Designing a minibinder against a PadR family regulator

The target is a DNA-binding PadR family transcriptional regulator from Pseudoduganella lurida: MFHGLKKHGCHMHEHHHPRGGGGRPARMFDAGAMRYVALQLIAEKPRHGYEIIKELEGRVGGGYAPSPGAIYPLLAMLADMGHVSIASDGNKKLHSITPEGQAFLDENRQMVEALMARLGEGGGAGRGHGRDDLRAVMHGLKEAVVEKARDREAPEGRREQIAAILRRAEEEIRKLA

The starting binder is a helical miniprotein of 65 residues: GFEEIVEKFKRKLAAVIAQGPGPEQEKKLRDVNNETLDEASDQGASAEQLEEIEFLYFMAEIAAQ

The predicted pose of the binder on its target:
């Protein structure tokens, strides 16, 4: 994340409450919808926080995933509401659905099913809005870099090829006014 | 604080990479990432700080081959 690299630890942190700006792009990942989706994934099986991010990425069809900055506060909220319980799994937290969380899903079953269907069908089709999102672009670039840099059958110099491409992109970005 | 979490994260990632590639390397990197995100979140890390951890993890994945 370019802004995360330049400005982490500064004044950007004062606005982490859910009242975000109006006019956000139509995303299946707004905080209200994500609450239902994350809880449903946890109901399907116990999961670690990063596993929830990877599961969402997989269901959307890859190249797009919610950030840890969106997911981890949400998990804390679900636990505070009593919908999720947390157990230690080594040095990691394992999230499990509670009876209260399951009841919440059941009471909202039609909405939950609609959101989960959007996830599976709209992930690839929803790339239009995700393709213009800087975070989504950076995530796809990361996946491409990792895939090609770890290709054991790549010719020698593959990492240098990737670096050259990235350096040219950096140069073009720095030219923006 | 968060800086201490990041320094510890970098050291743990470097240690796993030093052990060499293999199927256990990916799992160990993932475990360290999960642990770090949990710890940072518990200490009230901002969304941007959690995203910084994600970026450092991306760099470690590249370094690991």

The site has two parts. One includes the target's helical residues Y50, P68 and Y72 and the strand residues K92 and K93. The other runs from target R135 to L166, mixing positive charges with nonpolar residues such as M138 and V146. The binder meets the site mainly with its second and third helices.

All structures and binding outcomes here are computed, not measured. Each design adds substitutions to the reference, the best design so far.

1. Problem: Binder D42, in helix 2, forms a salt bridge with target K93. Is the D42Q variant predicted to bind worse than the reference? Solution: Yes, worse. Glutamine hardly reaches K93, which suggests that a neutral amide cannot replace the charge pairing. D42 stays.

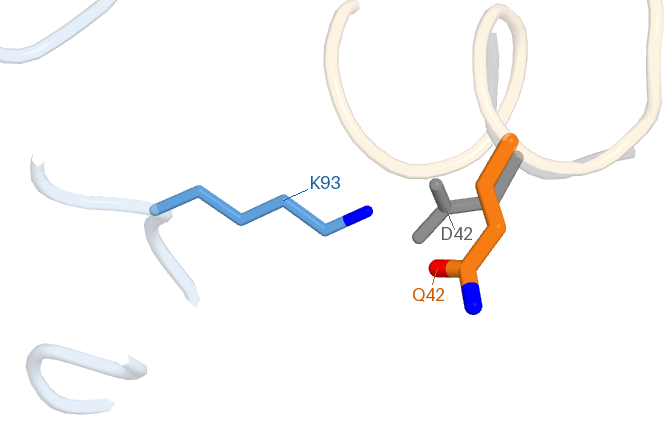
D42Q beside target K93, with the old side chain gray, the new one orange and target residues blue. Here and below, any dashes link polar atoms that lie close in one sampled model; the description keeps to bonds found in a majority of the models.

2. Problem: Binder F58, in helix 3, rests against target K142 and V146, and the terminal Q65 against R159. How does binding fare with F58N+Q65W? Solution: Predicted binding improves, and this becomes the reference. N58 contacts target M138, while W65 covers V146, A149 and R150 and hydrogen-bonds to R159 through its backbone. The pose shifts, giving binder E54 a hydrogen bond to target Y50. Either substitution, or the shift they bring, could explain the gain.

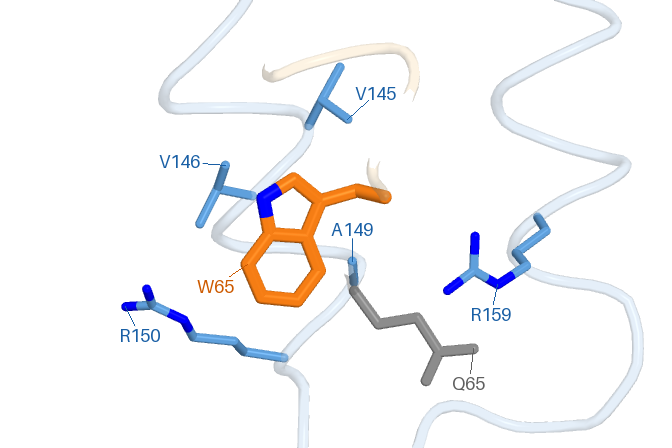
Q65W beside target V146, A149, R150 and R159.

3. Problem: Binder E26, in helix 2, pairs with target R150, and A47, in helix 3, touches target G69. Does E26K+A47Y reduce predicted binding? Solution: Yes, it does, and neither is kept. K26 only grazes R150, while Y47 keeps the G69 contact and hydrogen-bonds to target S67. The lost salt bridge or the bulky ring might be responsible.

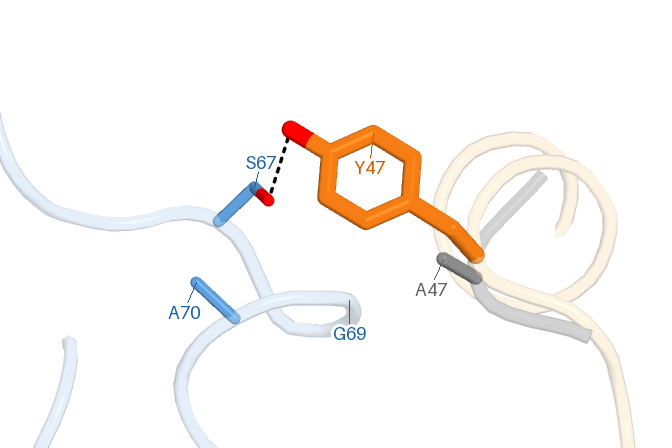
A47Y beside target S67, G69 and A70.

4. Problem: Binder E54, in helix 3, forms a salt bridge with target R135, hydrogen-bonds to Y50 and H139, and touches P68. Does E54K raise, lower or preserve predicted binding? Solution: It lowers it sharply, so E54 stays. The binder can no longer be placed reliably. Lysine probably repels R135, and it cannot accept hydrogen bonds as glutamate does.

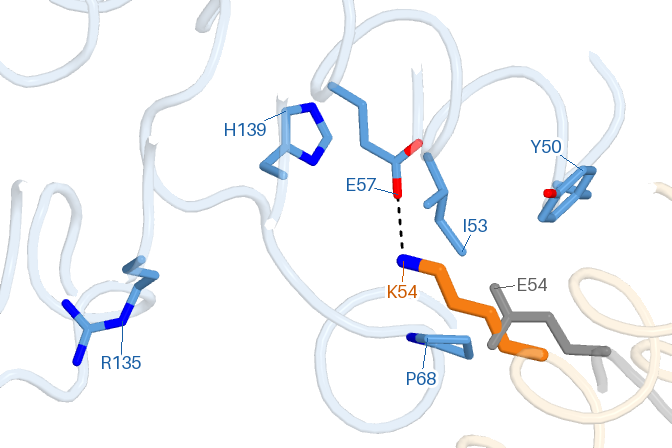
Binder E54K beside target Y50, P68, R135 and H139.

5. Problem: Binder S41, in helix 2, touches target Y72. What is the net effect of S41F? Solution: A gain in predicted binding, and F41 joins the reference. The ring lies against target Y72, P73 and A76, apparently covering a nonpolar patch that serine is too small to span.

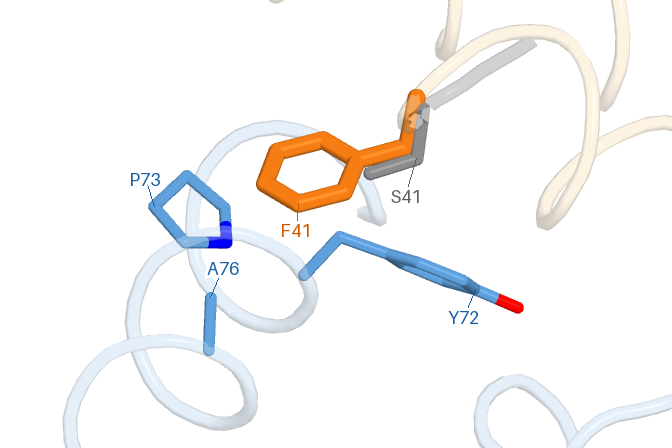
S41F beside target Y72, P73 and A76.

6. Problem: In helix 2, binder D38 hydrogen-bonds to the backbone of target K93, while D42 pairs with that lysine's charge. Is D38E+D42N predicted to harm or help the complex? Solution: It is very harmful in the model, leaving no dependable binding arrangement, and is dropped. Glutamate's extra carbon may spoil the hydrogen bond's geometry just as asparagine removes the charge, loosening both holds on K93.

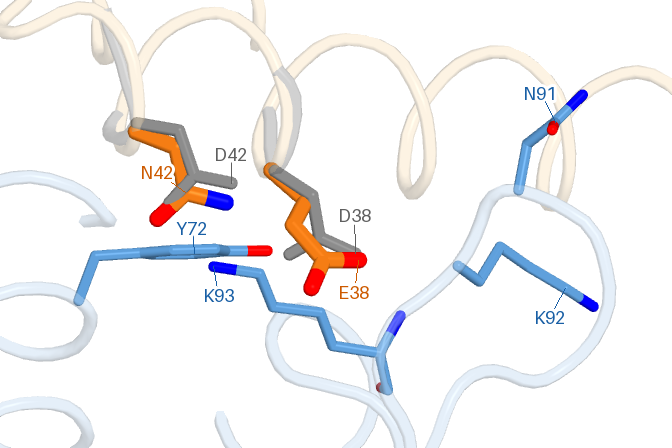
D38E+D42N laid onto the reference pose, beside target Y72, N91, K92 and K93.

7. Problem: Binder E61, in helix 3, forms a salt bridge with target K142. Is the E61Q variant expected to bind worse than the reference? Solution: No, they are comparable, and the reference stands. Q61 gives up K142, and a backbone hydrogen bond to target R150 appears. The salt bridge seems either dispensable or compensated for.

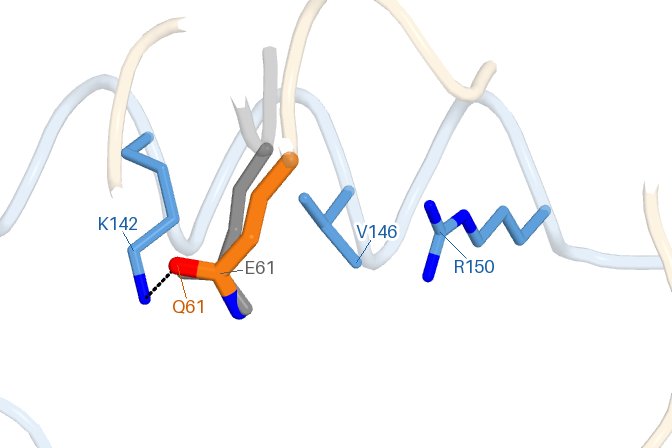
E61Q beside target K142, V146 and R150.

8. Problem: Binder F55, in helix 3, leans on target M138, and E61 pairs with target K142. What is the binding outcome of F55V+E61F? Solution: Predicted binding is impaired, so both are dropped. F61 lies against target K142 and V146, but V55 makes no lasting contact, and binder E54 loses its hydrogen bond to target H139. Valine may be too short to reach M138, although the two substitutions' effects cannot be separated.

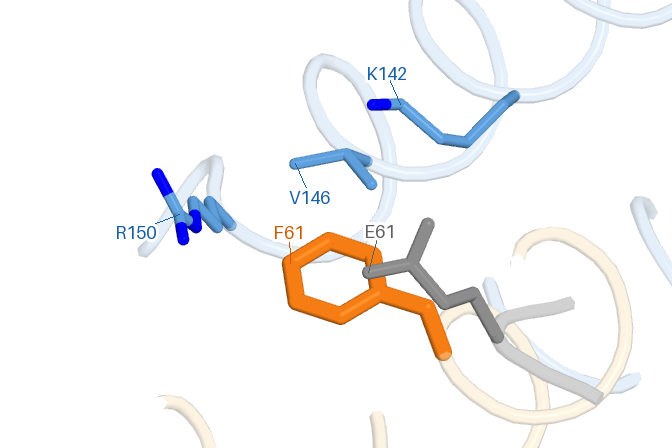
E61F beside target K142, V146 and R150.

9. Problem: Binder E26 forms a salt bridge with target R150. Does E26L reduce predicted binding? Solution: No, it holds, and the reference is unchanged. Leucine only brushes R150. Elsewhere, binder D38 gains a hydrogen bond to target Y72, while binder E54 loses one to target Y50. The pairing with R150 appears nonessential.

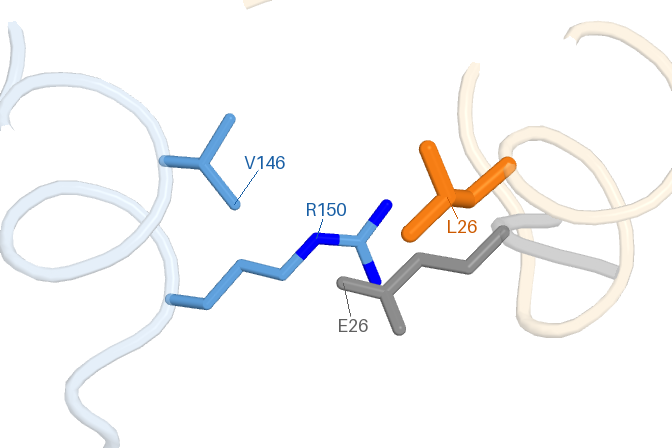
E26L beside target V146 and R150.

10. Problem: Binder E26 pairs with target R150, while W65 now touches target V145 and A149 and bonds to R159 through its backbone. Does E26K+W65F raise, lower or preserve predicted binding? Solution: It preserves it, and the reference stays. K26 puts a positive charge near R150, while F65 contacts V146 and A149 and keeps the backbone bond. Tolerance of E26K here points toward A47Y as the trouble in design 3, though the backgrounds differ.

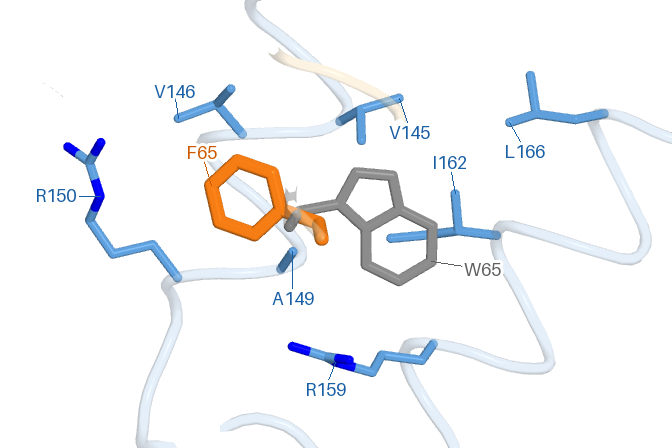
W65F beside target V145, V146, A149 and R159.

11. Problem: Binder N34, in helix 2, hydrogen-bonds to the backbone of target Y50 and touches H48 and K92. Binder F55 contacts target M138. What is the net effect of N34S+F55Y? Solution: A large loss in predicted binding, and neither is kept. S34 retains only K92, Y55 has no consistent contact, and binder E54 again loses target H139. Serine is probably too short for the backbone bond, but the change at 55 may also contribute.

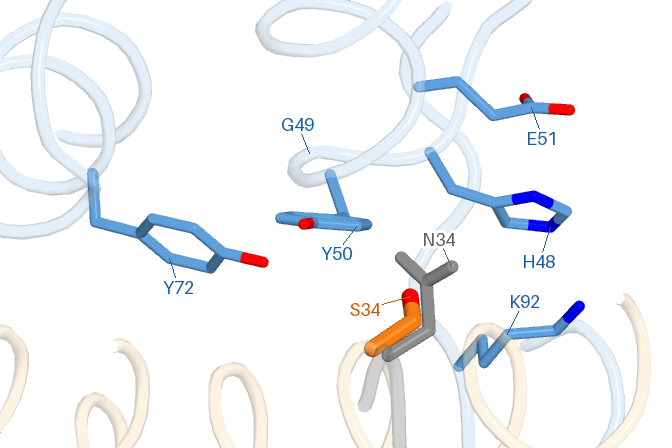
N34S beside target H48, Y50 and K92.

12. Problem: Binder D38 holds the backbone of target K93, and L50, in helix 3, sits against target P68. Is D38S+L50R predicted to be harmful or helpful? Solution: Very harmful, with no trustworthy pose, so the reference remains. Serine may fall short of the backbone, and arginine brings a long, charged side chain to a nonpolar contact. Either could be enough.

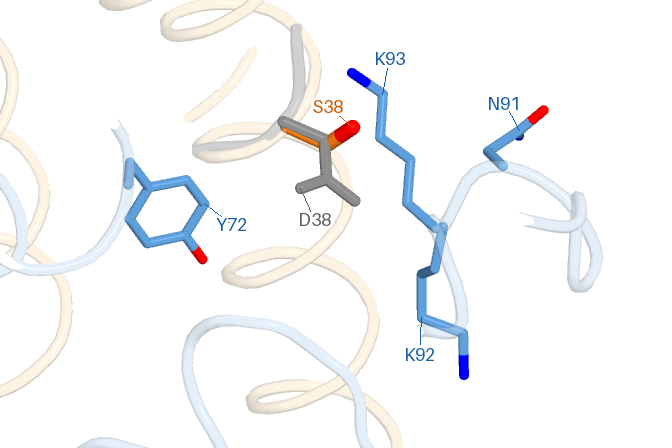
D38S laid onto the reference pose, beside target Y72, N91, K92 and K93.

13. Problem: In helix 3, binder E48 grazes target R131, and binder E51 hydrogen-bonds to target S67. Is the E48L+E51P variant predicted to bind worse than the reference? Solution: Yes, far worse, and it is discarded. The binder's placement becomes uncertain. Proline is the likelier cause, since it removes the hydrogen-bonding side chain and tends to disrupt helices, but it is not tested alone.

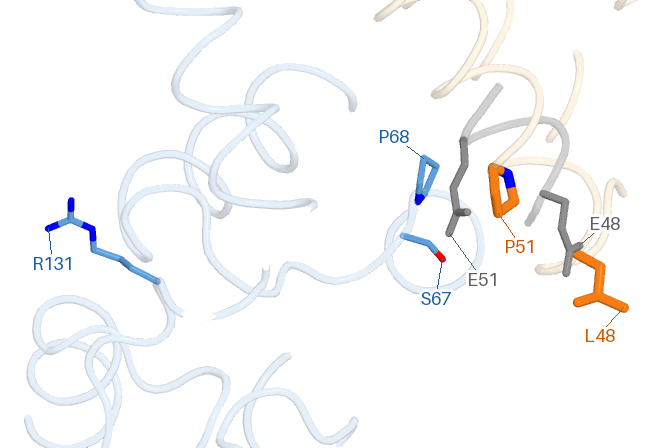
Binder E48L+E51P beside target S67, P68 and R131.

14. Problem: Binder D38 lies against target K93 and hydrogen-bonds to its backbone. How does binding fare with D38L alone? Solution: Predicted binding is severely impaired, with no reliable pose, so D38 stays. Leucine has a similar branched shape, but its side chain cannot hydrogen-bond. Together with the glutamate and serine designs, this suggests that the position needs both aspartate's chemistry and its length.

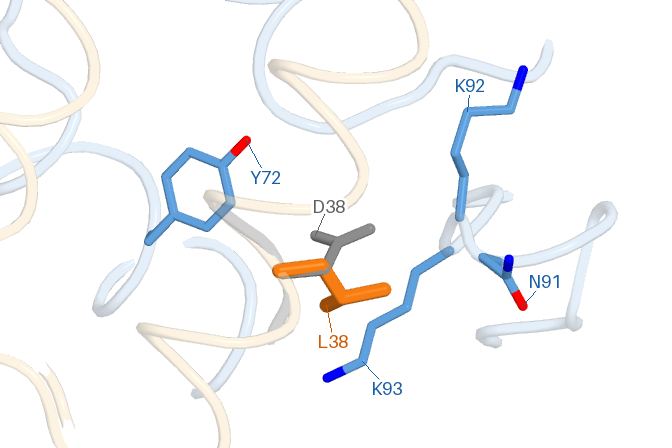
D38L laid onto the reference pose, beside target Y72, N91, K92 and K93.

15. Problem: Binder E48 makes only marginal contact with target R131. Does E48D reduce predicted binding? Solution: No, it holds, and the reference is retained. The shorter aspartate has no regular partner on the target, and there was probably little to lose.

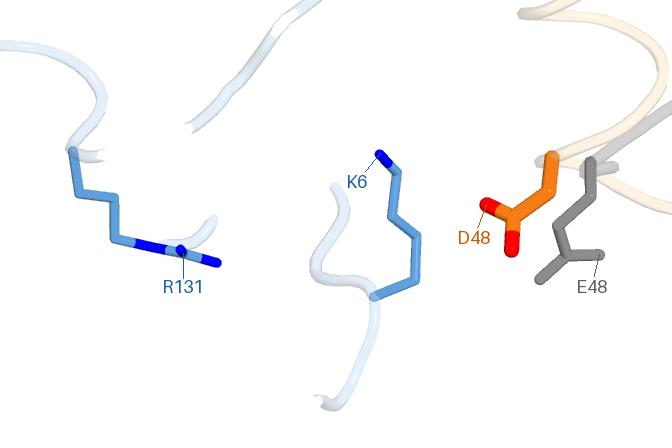
E48D beside target K6 and R131.

16. Problem: Binder E35, in helix 2, rests on target N91 and K92. Does E35Q raise, lower or preserve predicted binding? Solution: It preserves it, leaving the reference in place. Glutamine makes the same contacts, which suggests that they do not depend on charge.

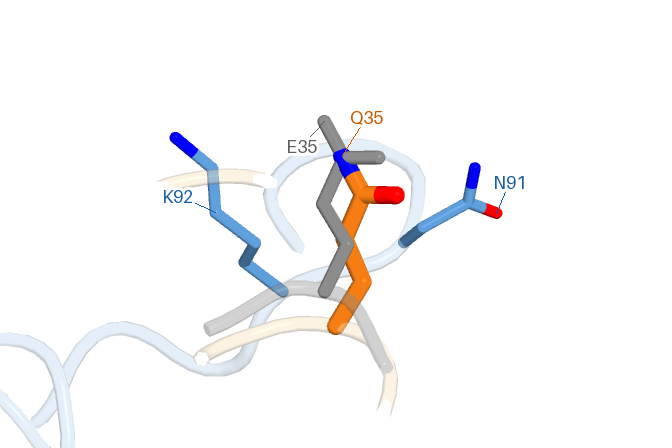
E35Q beside target N91 and K92.

17. Problem: Binder R30, in helix 2, has no stable target contact, while W65 touches target V145 and A149 and bonds to R159. What is the net effect of R30L+W65Q? Solution: A gain in predicted binding, making this the reference. L30 settles against target Y50 and K54. The restored Q65 contacts target V145, V146 and A149 and keeps the backbone bond, and binder E26 gains a salt bridge with target K54. Leucine plausibly adds packing while removing a positive charge near that lysine, though neither substitution is isolated.

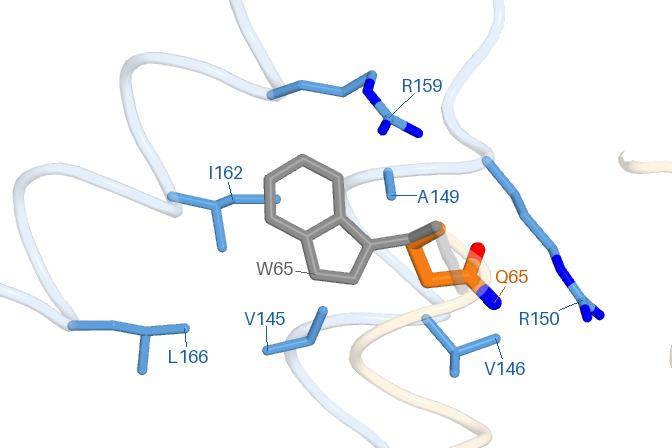
W65Q beside target V145, V146, A149 and R159.

The best design overall is design 17, which carries R30L+S41F+F58N relative to the starting binder and is predicted to bind far better, with a confidently modelled interface: GFEEIVEKFKRKLAAVIAQGPGPEQEKKLLDVNNETLDEAFDQGASAEQLEEIEFLYNMAEIAAQ

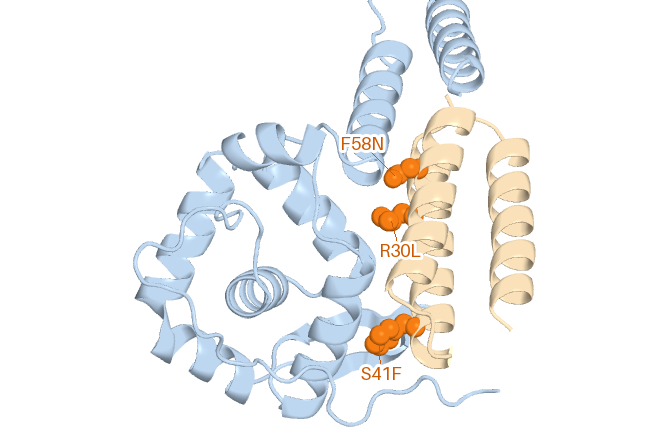
The final complex, with the target pale blue, the binder pale orange and side chains that differ from the start as orange spheres.

What does this target want from a binder? The predictions favor acidic side chains at three positions, each supported by a single substitution: D38 for the backbone of target K93, D42 for its charge, and E54 for target R135 and H139. They also favor a large nonpolar side chain, here phenylalanine, at binder position 41, over target Y72, P73 and A76.

Paired substitutions give less direct support to nonpolar binder residues L30, L50 and F55, to the hydrogen bonds of binder N34 and E51, and to the smaller, polar N58. Binder positions 26, 35, 48 and 61 tolerate some change, and position 65 keeps its backbone bond to target R159 as glutamine, phenylalanine or tryptophan. The predictions argue against replacing binder D38, neutralizing D42 or reversing the charge of E54, and more tentatively against a bulky ring at 47 or proline within helix 3.